Student: The target is flavodoxin from Rhodobacterales, with this sequence: MAQGGIAIVYYSRSGHSERLARILSERLNATLIHLVAPRYQSGLFAYLRAGFHSLRQTCDLPEQAFDTLARYRAVIICGPVWTSYPATPLRGLLRSDIPMPKTVGLFLTCADHSPAQKAFDTAEADFGGPFTATASLSNDDEGTDRETRQIDSFCQTILSACGTLLVG

The starting minibinder is: GKSFSEKAKELLLKLVKKFHNMMDDGEPIHITEEEKEEFLEVLKEYAGDDEEDYEEFVEMFDELLKL

Nothing here is measured: the structures and all effects on binding are a model's predictions.

The first design carries M23Q. The binder's M23, in helix 1, lies against target residues Y47, A50, G51 and W82, and its backbone hydrogen-bonds to that of the target's T83. What does glutamine do?

Tutor: Predicted affinity falls sharply, and no reliable bound structure emerges. Glutamine is about as long as methionine, but its polar amide probably suits this largely nonpolar patch poorly. The starting design remains the incumbent, the best so far.

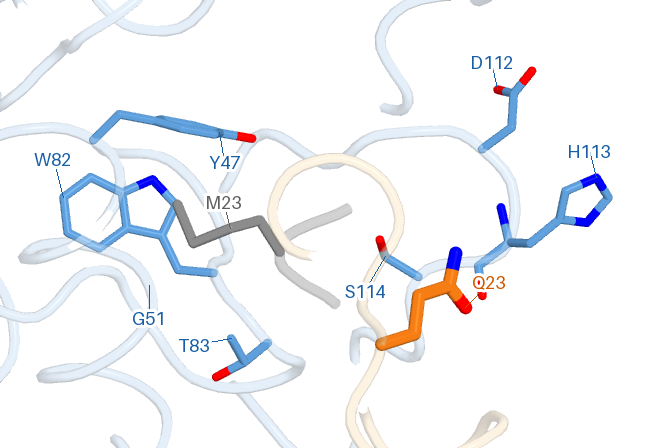
M23Q laid onto the earlier design's pose near target Y47, G51, W82 and T83, with the old side chain gray, the new one orange and target residues blue. Only one of the repeated predictions is pictured each time, with dashes for its possible hydrogen bonds; the description keeps to bonds found in a majority of the models.

Student: What about M23A, a small nonpolar residue facing that same patch?

Tutor: This too is expected to hurt greatly, and the binder's placement is again uncertain. Together, the two replacements suggest that the site needs both nonpolar character and reach, which a lone methyl group lacks.

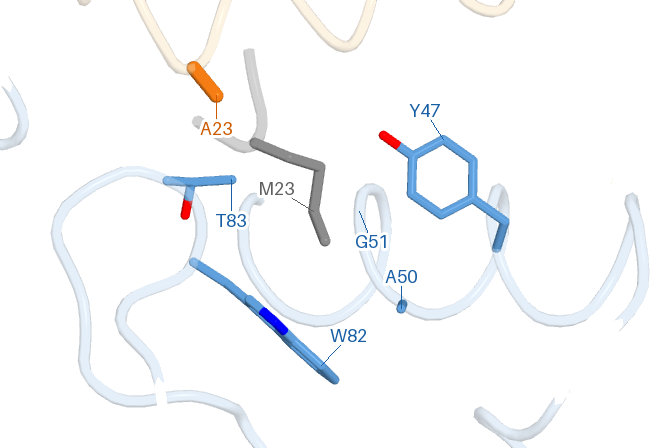
M23A laid onto the earlier design's pose, with target Y47, A50, G51, W82 and T83.

Student: In binder helix 3, F57 rests on the target's F45 and L48. How does F57Y fare?

Tutor: Computed binding goes down. Tyrosine keeps both contacts and adds a hydrogen bond to the backbone of target F45, but the binder's D53 loses touch with that residue. The new bond may not repay the cost of taking a hydroxyl out of water and making room for it.

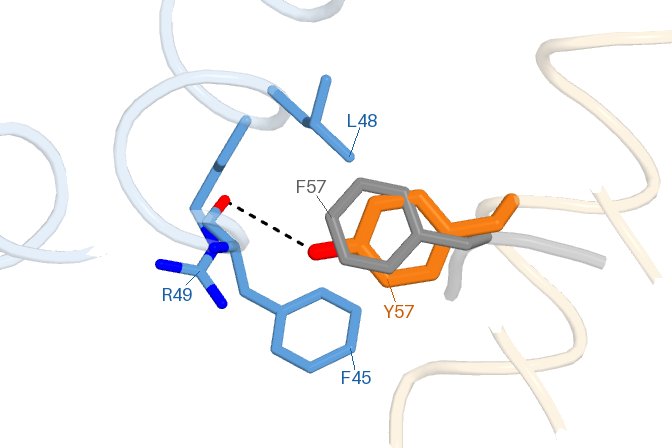
F57Y with target F45, L48 and R49.

Student: That D53, also in helix 3, touches target F45 and forms a salt bridge with target R49. What happens with D53Y?

Tutor: It is predicted to impair binding. Tyrosine still meets F45, but the salt bridge is gone. An aromatic ring apparently cannot make up for a negative charge beside the arginine.

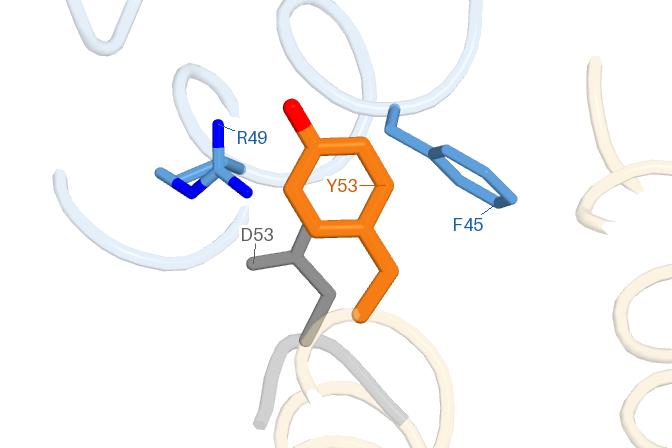
D53Y with target F45 and R49.

Student: L43, in binder helix 2, contacts the target's F45 and L48. And if the design has L43V?

Tutor: Predicted affinity decreases steeply, leaving no trustworthy picture of the complex. Valine is also hydrophobic, but it is shorter and less favorable in a helix, so it may fail to reach the target or may unsettle the binder's own packing.

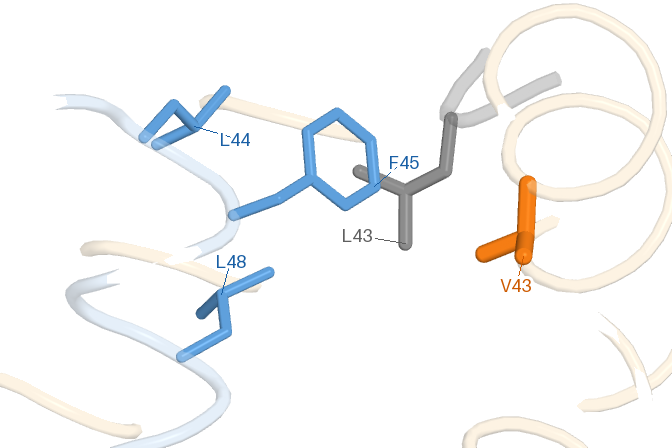
L43V with target L44, F45 and L48.

Student: V16, in binder helix 1, only grazes target L44 and Y47. What comes of V16D?

Tutor: Computed binding goes down a long way, and the binder cannot be placed with confidence. A charge may be costly in these nonpolar surroundings, or it may destabilize the helical bundle. Light contact with the target does not mean a position is free to change.

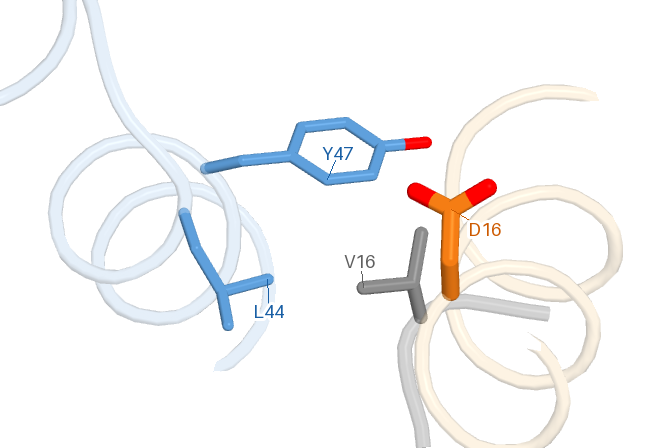
V16D with target L44 and Y47.

Student: The binder's M60, in helix 3, leans on target F52. How does M60L compare?

Tutor: It is expected to hurt badly. Leucine touches target F52 and R56, and the binder's F19, F57 and F61 gain contact with F52. Meanwhile, binder M22 loses target L55, and binder E63 loses F52. The branched side chain may shift the fit of the interface, but the contacts alone do not explain so large an effect.

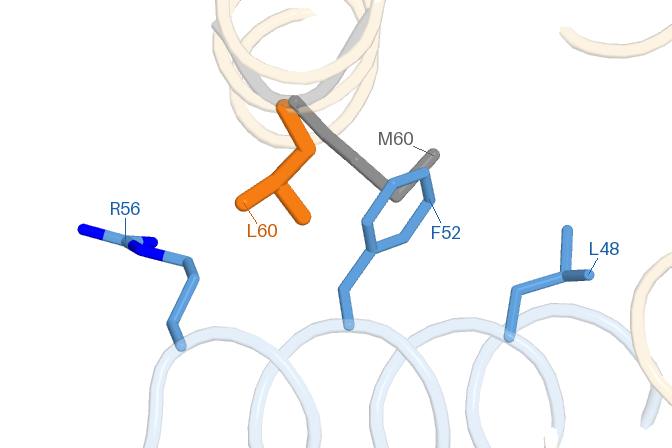
M60L with target L48, F52 and R56.

Student: Back in binder helix 1, M22 sits against the target's G51, L55 and T83. What does M22H do?

Tutor: Predicted affinity falls heavily, with no dependable binding arrangement to inspect. Glycine has no side chain, so G51 leaves a shallow hollow on the target helix. Flexible methionine plausibly settles there more easily than a rigid, polar ring.

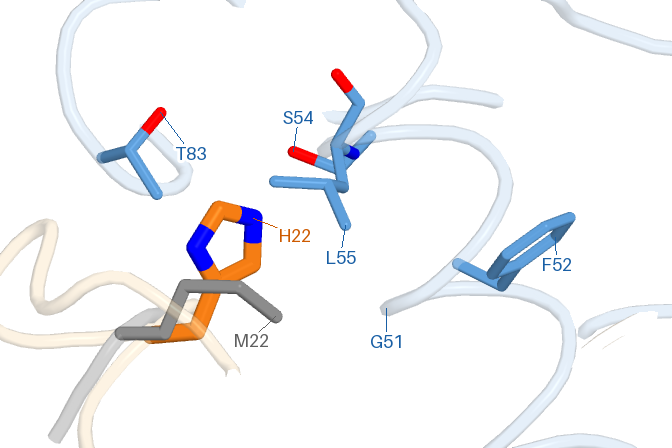
M22H with target G51, F52, S54, L55 and T83.

Student: And M60D, replacing the binder methionine that meets target F52?

Tutor: That is predicted to impair binding severely, and the bound structure is uncertain. Short, charged aspartate is probably a poor cover for an aromatic ring. Since leucine also fares badly, methionine's shape seems to matter along with its hydrophobicity.

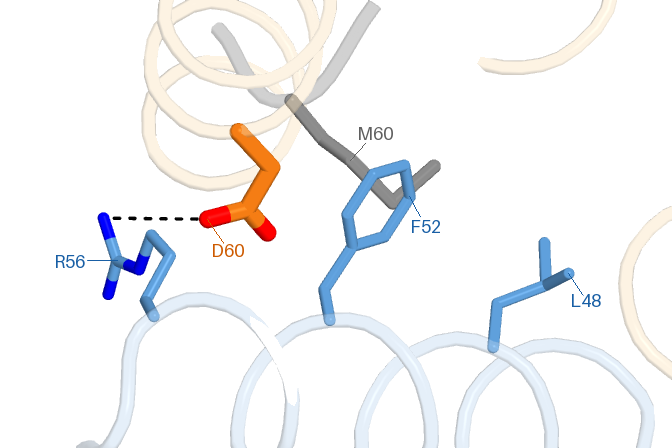
M60D with target L48, F52 and R56.

Student: D25, in binder helix 1, makes only faint contact with target D112, S114 and P115. What is the prediction for D25Y?

Tutor: Predicted affinity rises, and this design becomes the incumbent. Tyrosine settles against D112, in a target loop. It likely offers more packing surface while also removing a negative charge from beside another.

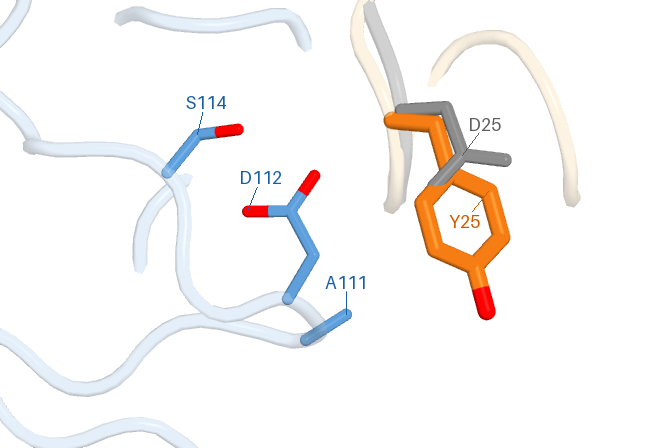
D25Y with target A111, D112 and S114.

Student: With binder Y25 now resting on target D112, what does Y25G do?

Tutor: Computed binding goes down relative to the incumbent, so Y25 stays. Glycine makes no consistent contact with the target. As it is also uncharged, tyrosine seems to offer more than charge removal, although glycine may loosen the helix too.

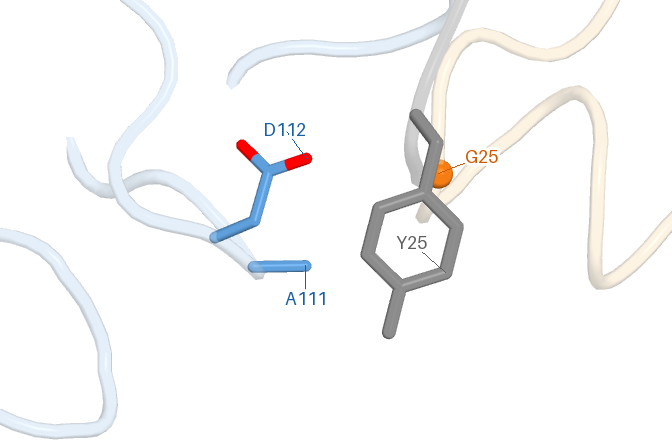
Y25G with target A111 and D112.

Student: How about M22L, where the binder's methionine touches target G51, L55 and T83?

Tutor: This replacement is expected to hurt. Leucine keeps L55 and T83 but loses G51, and binder F57 loses a contact with target R49. As with histidine, the likely problem is that it cannot follow the surface over G51 as a slender, unbranched chain can.

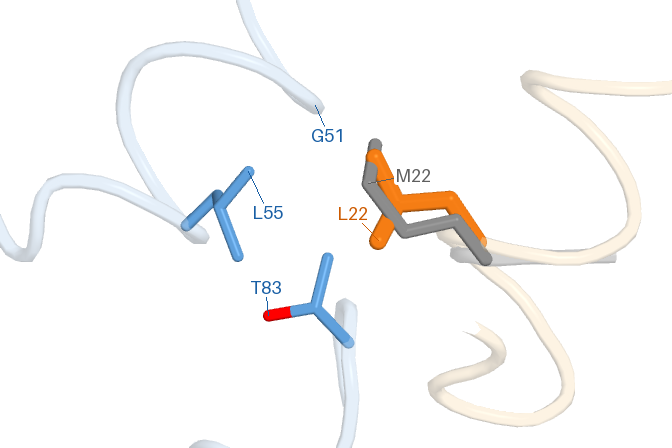
M22L with target G51, L55 and T83.

Student: H20, in binder helix 1, just brushes target Y47. What follows from H20M?

Tutor: Predicted affinity is essentially unchanged, and the incumbent keeps H20. Methionine also only skims Y47, so the position probably lies too far toward the edge for extra hydrophobicity to count.

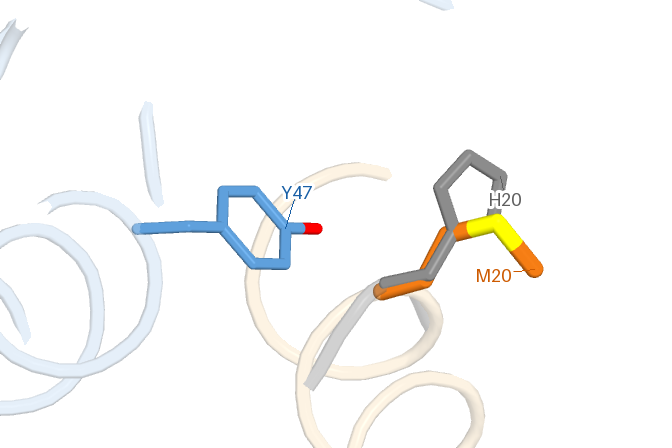
H20M with target Y47.

Student: In the incumbent, binder F57 contacts target F45, L48, R49 and F52. What about F57M?

Tutor: It is predicted to improve binding, so M57 joins Y25 in a new incumbent. Methionine keeps F45 and L48 but gives up R49 and F52, and binder L64 also loses target F52. The contacts alone do not explain the gain. Perhaps a flexible nonpolar chain fits against F45 and L48 with less strain than the ring of phenylalanine or tyrosine.

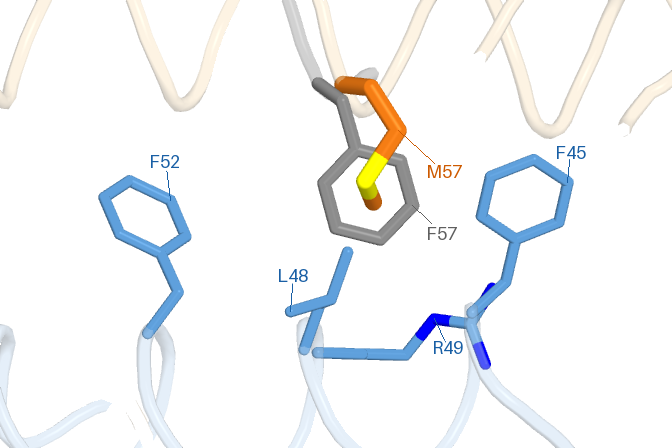
F57M with target F45, L48, R49 and F52.

Student: Binder D53 still touches target F45 and pairs with target R49. How does D53L turn out?

Tutor: Predicted affinity decreases. Leucine retains F45 but cannot form the salt bridge. Binder E56 also stops packing against R49, and binder E63 loses its salt bridge with target R56. Both leucine and tyrosine keep the nonpolar contact yet fall short, which points to the charge as aspartate's main contribution.

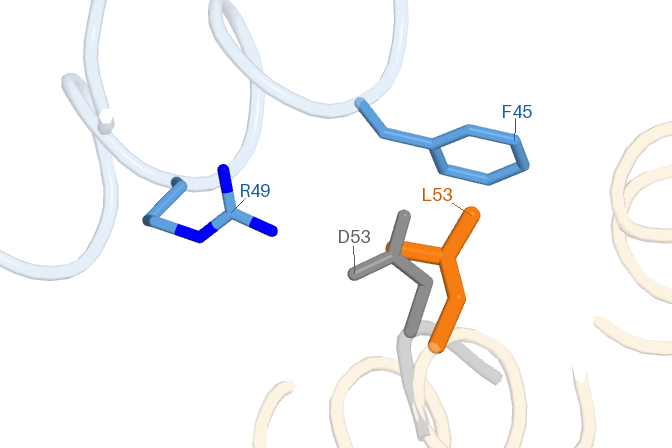
D53L with target F45 and R49.

Student: F19, in binder helix 1, lies over the target's L48 and G51. What does F19V do?

Tutor: Computed binding goes down. Valine touches target Y47 and L48 but not G51, and binder M60 loses contact with L48. The larger ring probably fills the space over the glycine in a way that valine cannot.

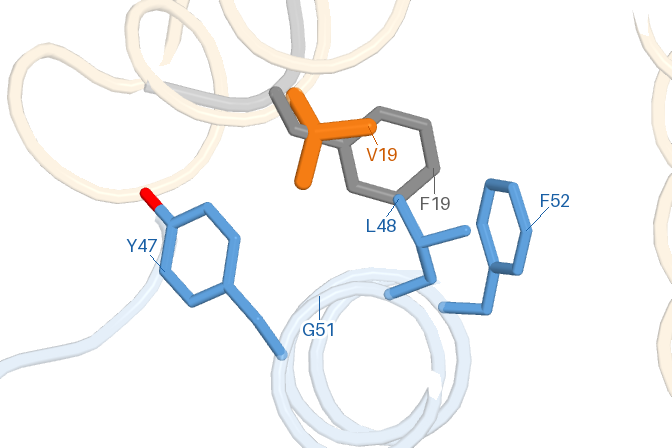
F19V with target Y47, L48, G51 and F52.

Student: Which design is best overall?

Tutor: The one carrying D25Y and F57M. Its computed binding is far better than the starting design's, and its interface is predicted with confidence. Its sequence is: GKSFSEKAKELLLKLVKKFHNMMDYGEPIHITEEEKEEFLEVLKEYAGDDEEDYEEMVEMFDELLKL

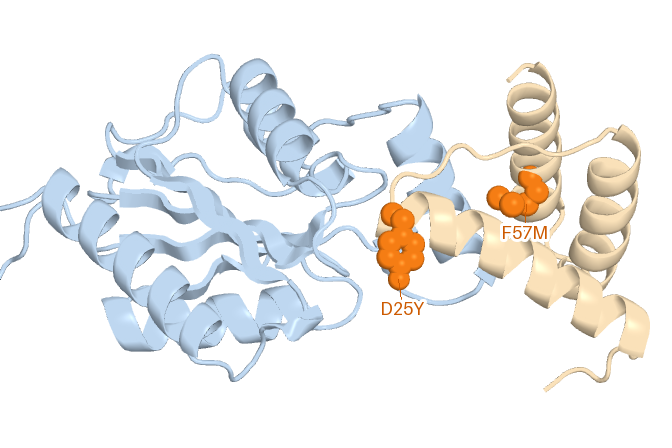
The final complex, with the target pale blue, the binder pale orange and the side chains from D25Y and F57M as orange spheres.

Student: So what does this target want from a binder?

Tutor: The predictions favor well-fitted nonpolar side chains along the target helix from L44 to R56. Around target G51, they favor a large ring at binder position 19 and methionines at 22 and 23, with M23 reaching target W82 and bonding through its backbone to target T83. Target F45 and L48 are best served by binder L43 and a flexible M57, and target F52 by binder M60.

Around that core, they favor aspartate at binder position 53 facing target R49, and tyrosine at 25 against target D112. Binder E56 and E63 add modelled salt bridges to target R49 and R56, respectively, though no replacement tests them directly.

The predictions argue against putting polar or charged groups in the nonpolar core or at binder position 16, shortening the side chains at 19, 23 or 43, and giving up the charge at 53. Even leucine is a poor substitute for methionine at 22 or 60, suggesting that fit matters more here than simply adding contacts.